Designing a minibinder against a ketosteroid isomerase-like protein

The site on this target, a ketosteroid isomerase-like protein from Micrococcales, posed a mixed chemical problem. Its tyrosines and tryptophans offered broad rings to pack against, but they lay among many acidic side chains and a few basic ones. A binder had to cover aromatic surface while accommodating charges that are costly to remove from water.

Target sequence: MSIRVGNWVDGYRRAWESNDPEDIRALFTDDAVYEYRPNDPEAERGIEAIVAGWLDSADSPGETTWEWHPLAEEGDVATIQGRTVYLDADGNPRATYDNLWVITFAPDGRARHFTEWYMEPGKD

Starting binder, 81 residues: SIARYYEDFVERAREEVQAYPLLRQERQSLAYLRREMERLAGEIRASGDGREIESLAREARQAKEDHERLFRELVAKARAR

Modelled complex:
């Protein structure tokens, strides 16, 4: 795992817990694109749309646990796999989803493109 | 006014959605529809053309109906979890 990937993912978790607009802005370039799925028709384009969308859908502090590990990094693109668990008021799991994050870095270490590809653990 | 109607709906819907233990991505899908309604309300306020207002209002109504339907579906899904 490169230091760049670890720093960015740690920054993401800080923003996720704080919901501070400045923490969010620190992650993305001004012209960044945030997708919630591949080829997202609802992609957020530009830093102001990203901040607004983040805040309008934000998790509460303490509502989740988060674990992750890197998968690959080639050039400016990194992928990581993560798992988010949503907790009830007693701290017990009430929902889980898995992620594949695809991060395309700008030279300064911010993301210029980010896809948060999530899925609920499958049931057949 | 038409614009105020949708602005009022958006604010009430935002509060109502927060009352349920939805996942962030589910909340984001609903928030997108609320942002569409806010944009359309702004365009309605800025318009002086009755035909344009009627067209914008039809789009806003569709977004509201989509939000209402999706919200019911997501609440049902959350209860099944």
């Amino acid at each position: 795992m490169s230091i760049r990937v670890g720093n960015w993912v740690d920054g993401y978790r800080r923003a996720w817990e704080s919901n501070d607009p400045e923490d969010i802005r620190a992650l993305f370039t001004d012209d960044a694109v945030y997708e919630y799925r591949p080829n997202d028709p609802e992609a957020e384009r530009g830093i102001e749309a990203i901040v607004a969308g983040w805040l309008d859908s934000a998790d509460s502090p303490g509502e989740t646990t988060w674990e992750w590990h890197p998968l690959a990094e080639e050039g400016d693109v990194a992928t990581i796999q993560g798992r988010t668990v949503y907790l009830d008021a007693d701290g017990n799991p009430r929902a889980t989803y898995d992620n594949l994050w695809v991060i395309t870095f700008a030279p300064d270490g911010r993301a210029r493109h980010f896809t948060e590809w999530y899925m609920e653990p499958g049931k057949d | 006014s038409i614009a105020r109607y949708y602005e009022d709906f958006v604010e009430r819907a935002r509060e109502e959605v927060q009352a349920y233990p939805l996942l962030r991505q589910e909340r984001q899908s609903l928030a997108y529809l609320r942002r569409e309604m806010e944009r359309l309300a702004g365009e309605i306020r800025a318009s002086g053309d009755g035909r344009e207002i009627e067209s914008l209002a039809r789009e806003a109504r569709q977004a509201k109906e989509d939000h209402e339907r999706l919200f019911r579906e997501l609440v049902a899904k959350a209860r099944a979890r």

All structures and outcomes below were computed, and none was confirmed by experiment.

In the starting model, the binder's second helix made most of the contacts, helped by the preceding loop and by basic residues on helices 1 and 3. Each round modified the best design so far, called the reference, and substitutions were carried forward only when they improved on it.

1. P21Q, in the loop before helix 2, and R27N, within that helix, were together predicted to be strongly unfavorable. Binder Pro21 had rested against target Arg94 and hydrogen-bonded to it through the backbone. Binder Arg27 had formed a salt bridge with target Asp59 and hydrogen bonds to the backbone of Ser57 and Ala58. The variant could not be placed reliably, and the two substitutions' effects could not be separated.

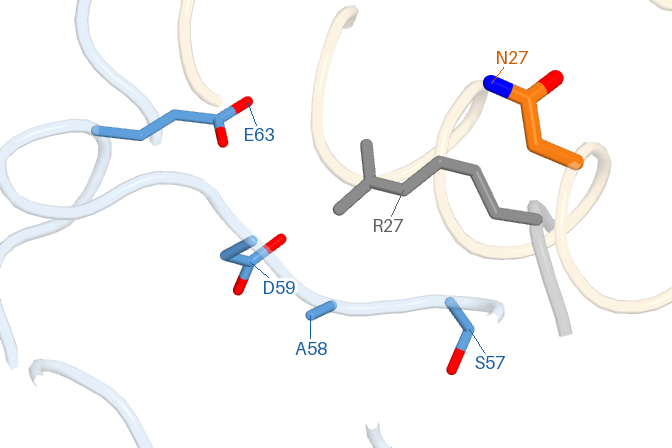
R27N overlaid on the earlier pose, with the old side chain gray, the new one orange, and target Ser57, Ala58, Asp59 and Glu63 blue. Dashes in these pictures mark polar contacts in a single prediction; the text follows the consensus of the predictions, so the two can differ.

2. Next to the reference, the Q28M variant was predicted to bind worse. Binder Gln28, on helix 2, had lain against target Tyr36. Methionine replaces a polar amide with a flexible, nonpolar thioether, but without a dependable model of the new complex, the cause of the loss remained unclear.

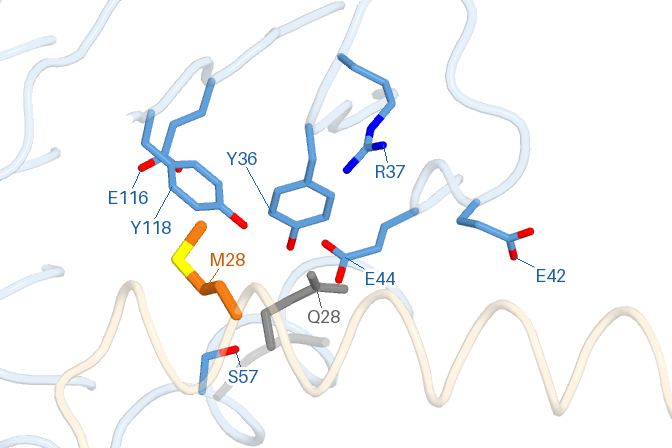
Q28M among target residues including Tyr36, Ser57, Glu116 and Tyr118.

3. With R27V in place, predicted binding fell sharply. Valine offers neither the charge that binder Arg27 had presented to target Asp59 nor its hydrogen-bond donors, and the variant's position on the target was uncertain. Together with round 1, this suggested that the acidic patch favored a long, positive side chain.

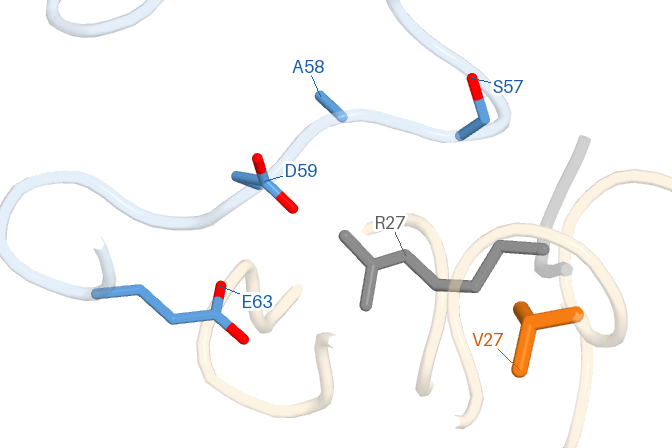
R27V overlaid on the earlier pose, beside target Ser57, Ala58 and Asp59.

4. For A31Q, on helix 2, the prediction was weaker binding than the reference. Binder Ala31 had sat against target Asp56. Glutamine may have been too bulky for so close an approach, although no trustworthy pose was available to check this.

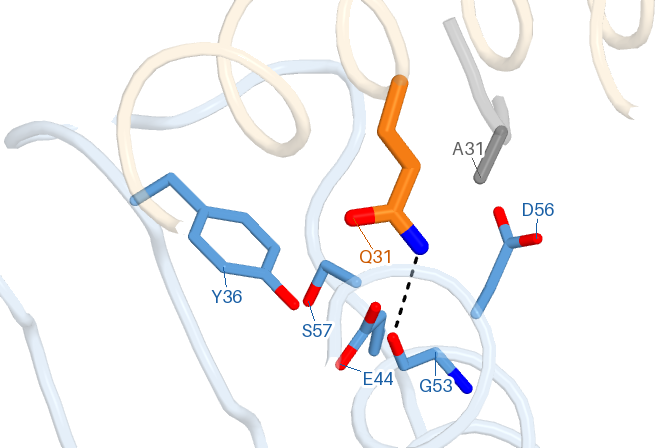
A31Q near target Tyr36, Gly53, Asp56 and Ser57.

5. Predicted affinity after E36K stood far above that of the reference, and this variant became the new reference. Binder Glu36, on helix 2, had lacked a steady partner, whereas Lys36 packed against target Glu42. Reversing the charge probably suited this acidic loop, even without a salt bridge. Elsewhere, binder Gln18 gained hydrogen bonds to target Asp56, while binder Arg14 traded its salt bridge there for packing. The hydrogen bonds from binder Pro21 and Arg24 to target Arg94 and Tyr12, respectively, disappeared.

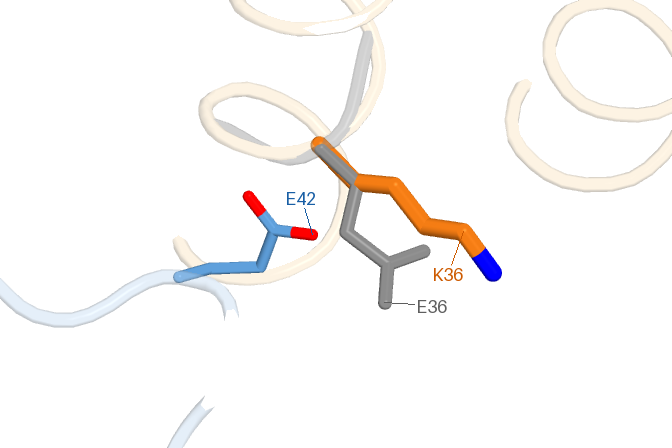
E36K beside target Glu42, with the old binder overlaid on the new pose.

6. Y32L, on helix 2, was computed to be unfavorable. Binder Tyr32 had spread across target Arg37, Asp40, Pro41 and Glu42, while leucine reached only Glu42. The contacts of binder Gln28 also rearranged. A broad, flat ring apparently covered this target loop better than a smaller, branched side chain.

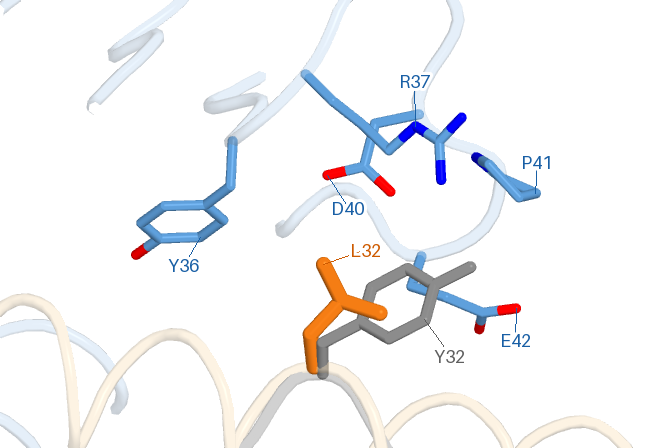
Y32L with target Arg37, Asp40, Pro41 and Glu42.

7. The Q25F variant was predicted to bind about as well as the reference, and was not kept. Binder Gln25, early in helix 2, had nestled against target Tyr86, Tyr97 and Tyr118, with hydrogen bonds to Tyr86 and, through its backbone, Tyr118. Phenylalanine lost those bonds but touched all three rings and target Thr84. Added packing may have offset the lost polar contacts.

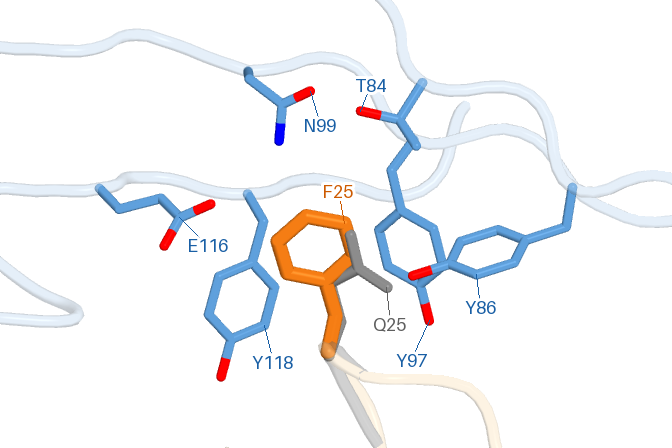
Q25F with target Thr84, Tyr86, Tyr97 and Tyr118.

8. With Q28M in place, now alongside Lys36, modelled binding rose, and the variant became the reference. Binder Gln28 had hydrogen-bonded to target Tyr36, Ser57 and the Gly53 backbone. Methionine instead lay against target Tyr36, Glu116 and Tyr118, plausibly fitting its flexible chain to the rings. Binder Arg24 regained its bond to target Tyr12 and met Trp54, but lost its salt bridge to Asp59. Only E36K distinguished this variant from that of round 2, so the value of methionine depended on the surrounding sequence.

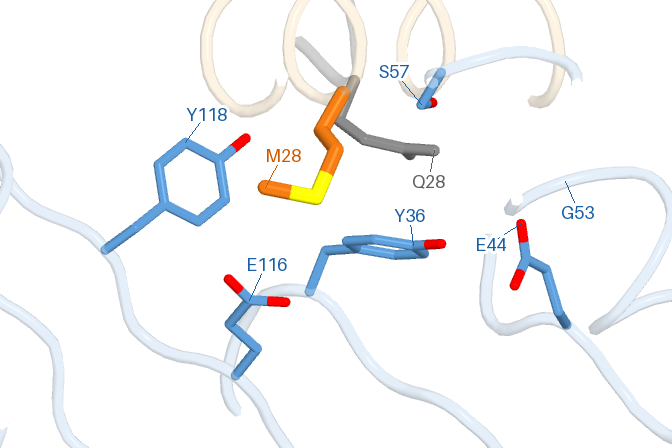
Q28M with target Tyr36, Gly53, Ser57, Glu116 and Tyr118.

9. For A19G on helix 1 with S29D on helix 2, the prediction was improved binding, and both entered the reference. Binder position 19 had no steady target contact before or after. Binder Ser29 had hydrogen-bonded to target Tyr118; aspartate kept a bond to that tyrosine, packed against it and added a salt bridge to target Arg37. The new charge pair was a plausible explanation, but neither substitution was tested alone.

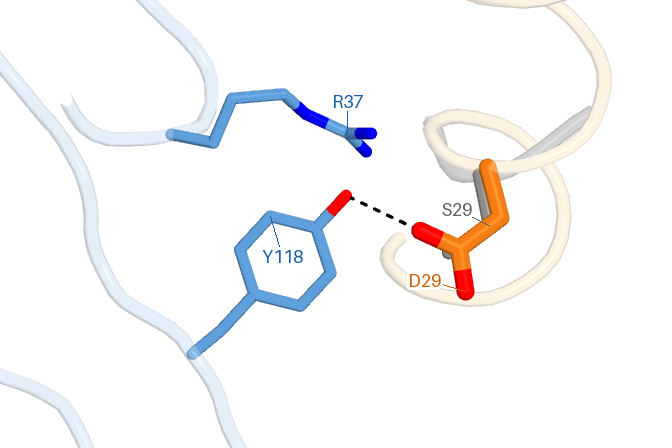
S29D with target Arg37 and Tyr118.

10. Computed affinity after L22R stood far below that of the reference. Leu22, in the binder's loop, had only grazed target Asp59. Arginine hydrogen-bonded to the backbone of target Pro61 and Glu63 but came close to target Arg94, while binder Glu26 approached target Glu120. Repulsion within these like-charged pairs may have outweighed the new bonds.

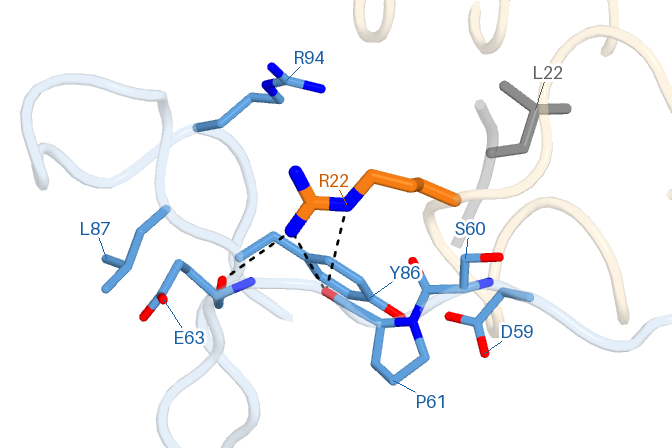
L22R near target Asp59, Pro61, Glu63 and Arg94, with the old binder overlaid on the new pose.

11. L22F and Q25E together had essentially no predicted effect, and the reference stayed. Binder Phe22, like leucine, merely brushed target Asp59. Binder Glu25, close to glutamine in shape, preserved the hydrogen bond to target Tyr86 and the packing against all three tyrosines. Nearby, binder Arg24 exchanged its contact with target Trp54 for a salt bridge to Glu116.

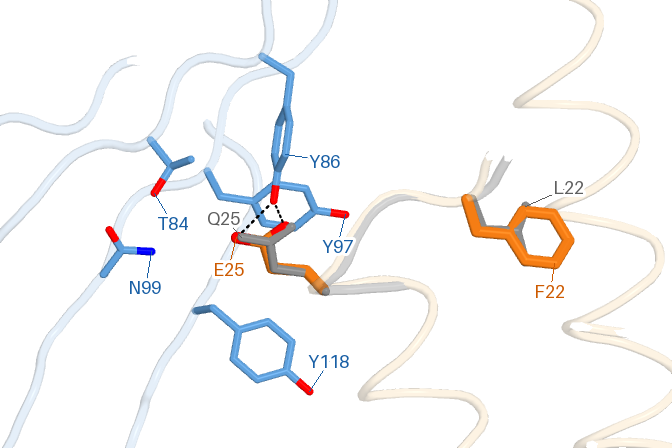
Q25E and L22F, with target Tyr86, Tyr97 and Tyr118.

12. Next to the reference, the variant carrying Q18R and R24M was expected to bind far worse. Binder Gln18, on helix 1, had bonded to the backbone of target Asp56. Binder Arg24, at the start of helix 2, had hydrogen-bonded to target Tyr12 and lain against Trp16, Trp54 and Asp59. Aromatic and acidic surroundings generally suit arginine, so its removal may have been costly. However, no reliable pose emerged, and either substitution could have been responsible.

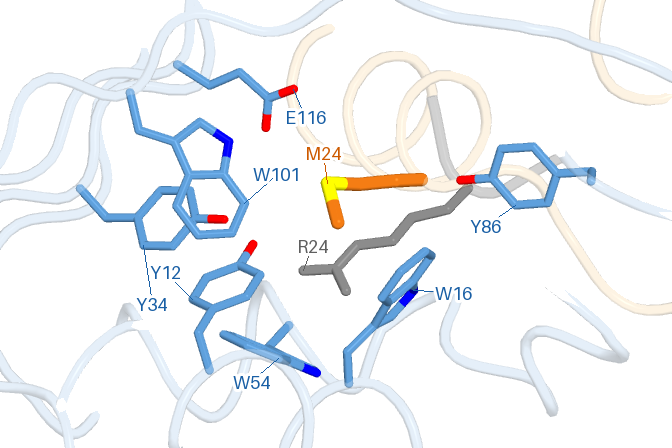
R24M among target residues including Tyr12, Trp16, Trp54 and Glu116.

13. With Q25E alone in place, predicted binding stayed about level. Binder Glu25 again matched glutamine's contacts with target Tyr86, Tyr97 and Tyr118, and binder Arg24 made the same exchange as in round 11. Both an amide and a carboxylate can accept a hydrogen bond from tyrosine, which may explain the tolerance.

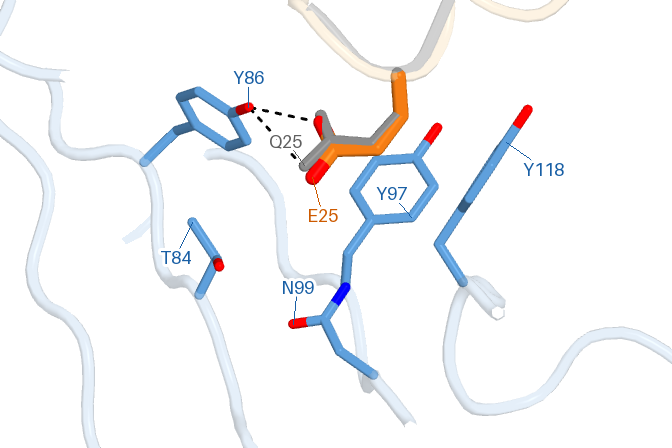
Q25E with target Thr84, Tyr86, Tyr97 and Tyr118.

14. For Q25I, the prediction was much weaker binding. Isoleucine retained target Tyr97 and Tyr118 but lost Tyr86 altogether, and binder Tyr32 lost touch with target Asp40. Glutamine, glutamate and phenylalanine had all reached Tyr86, the last without a hydrogen bond. Packing against that ring therefore seemed to matter, and the shorter, beta-branched isoleucine was probably ill-shaped for it.

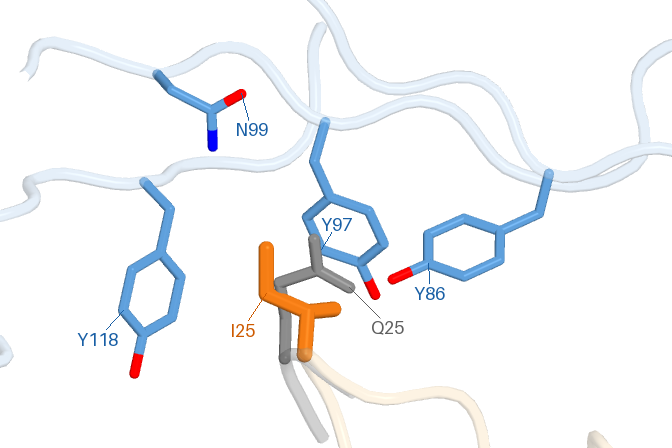
Q25I with target Tyr86, Tyr97, Asn99 and Tyr118.

15. Modelled affinity after E38L stood roughly level with that of the reference, which was retained. Neither glutamate nor leucine at this position on helix 2 engaged the target steadily. Removing a negative charge from the binder was apparently not enough in itself, even against an acidic site.

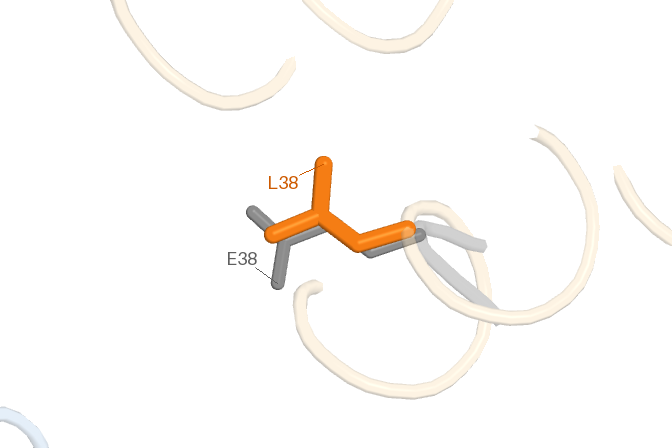
E38L, with no target residue close enough to draw.

16. L22F alone had no appreciable predicted effect. Like leucine, phenylalanine made only glancing contact with target Asp59. Since this loop position tolerated a large neutral ring, the loss with arginine in round 10 more likely reflected charge or polarity than bulk.

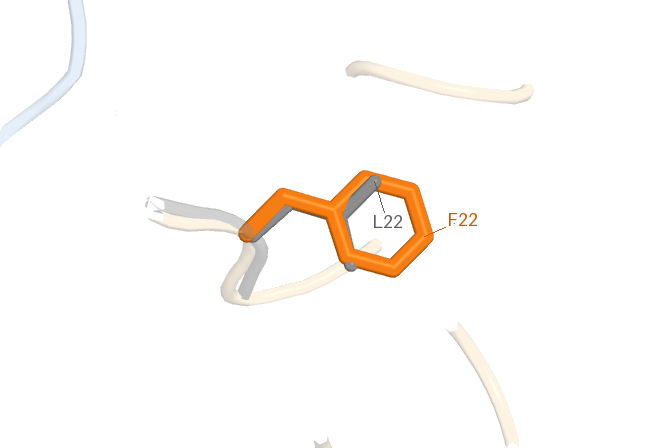
L22F, with no target residue close enough to draw.

The best design was the reference established in round 9. It carried A19G, Q28M, S29D and E36K, had a confidently modelled interface, and was predicted to bind far better than the starting binder.

Final sequence: SIARYYEDFVERAREEVQGYPLLRQERMDLAYLRRKMERLAGEIRASGDGREIESLAREARQAKEDHERLFRELVAKARAR

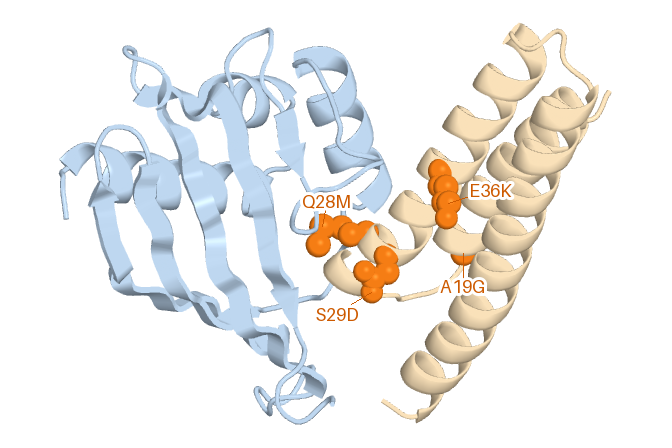
The whole final complex, with the target pale blue, the binder pale orange, and side chains that differ from the start as orange spheres.

The predictions favored a binder whose second helix covered the target's aromatic residues and matched its charges locally. Against the rings, this meant a side chain at position 25 able to reach target Tyr86 (glutamine, glutamate or phenylalanine) and, once Lys36 was present, methionine at 28. Binder Tyr32 covered the target loop around Pro41, with Lys36 beside target Glu42, while Arg27 and a small Ala31 were preferred in the starting design. Binder Arg24 among the target's tryptophans and Asp29 opposite target Arg37 also looked well suited, although their evidence came from paired substitutions. Binder Arg14, Arg34, Arg35, Arg39 and Lys77 supplied further salt bridges but were never varied.

The predictions argued against arginine at binder position 22, isoleucine at 25, short neutral residues at 27, glutamine at 31, leucine at 32 and glutamate at 36. Positive charge was favored where it faced the target's acidic residues, and disfavored at position 22, where it approached target Arg94.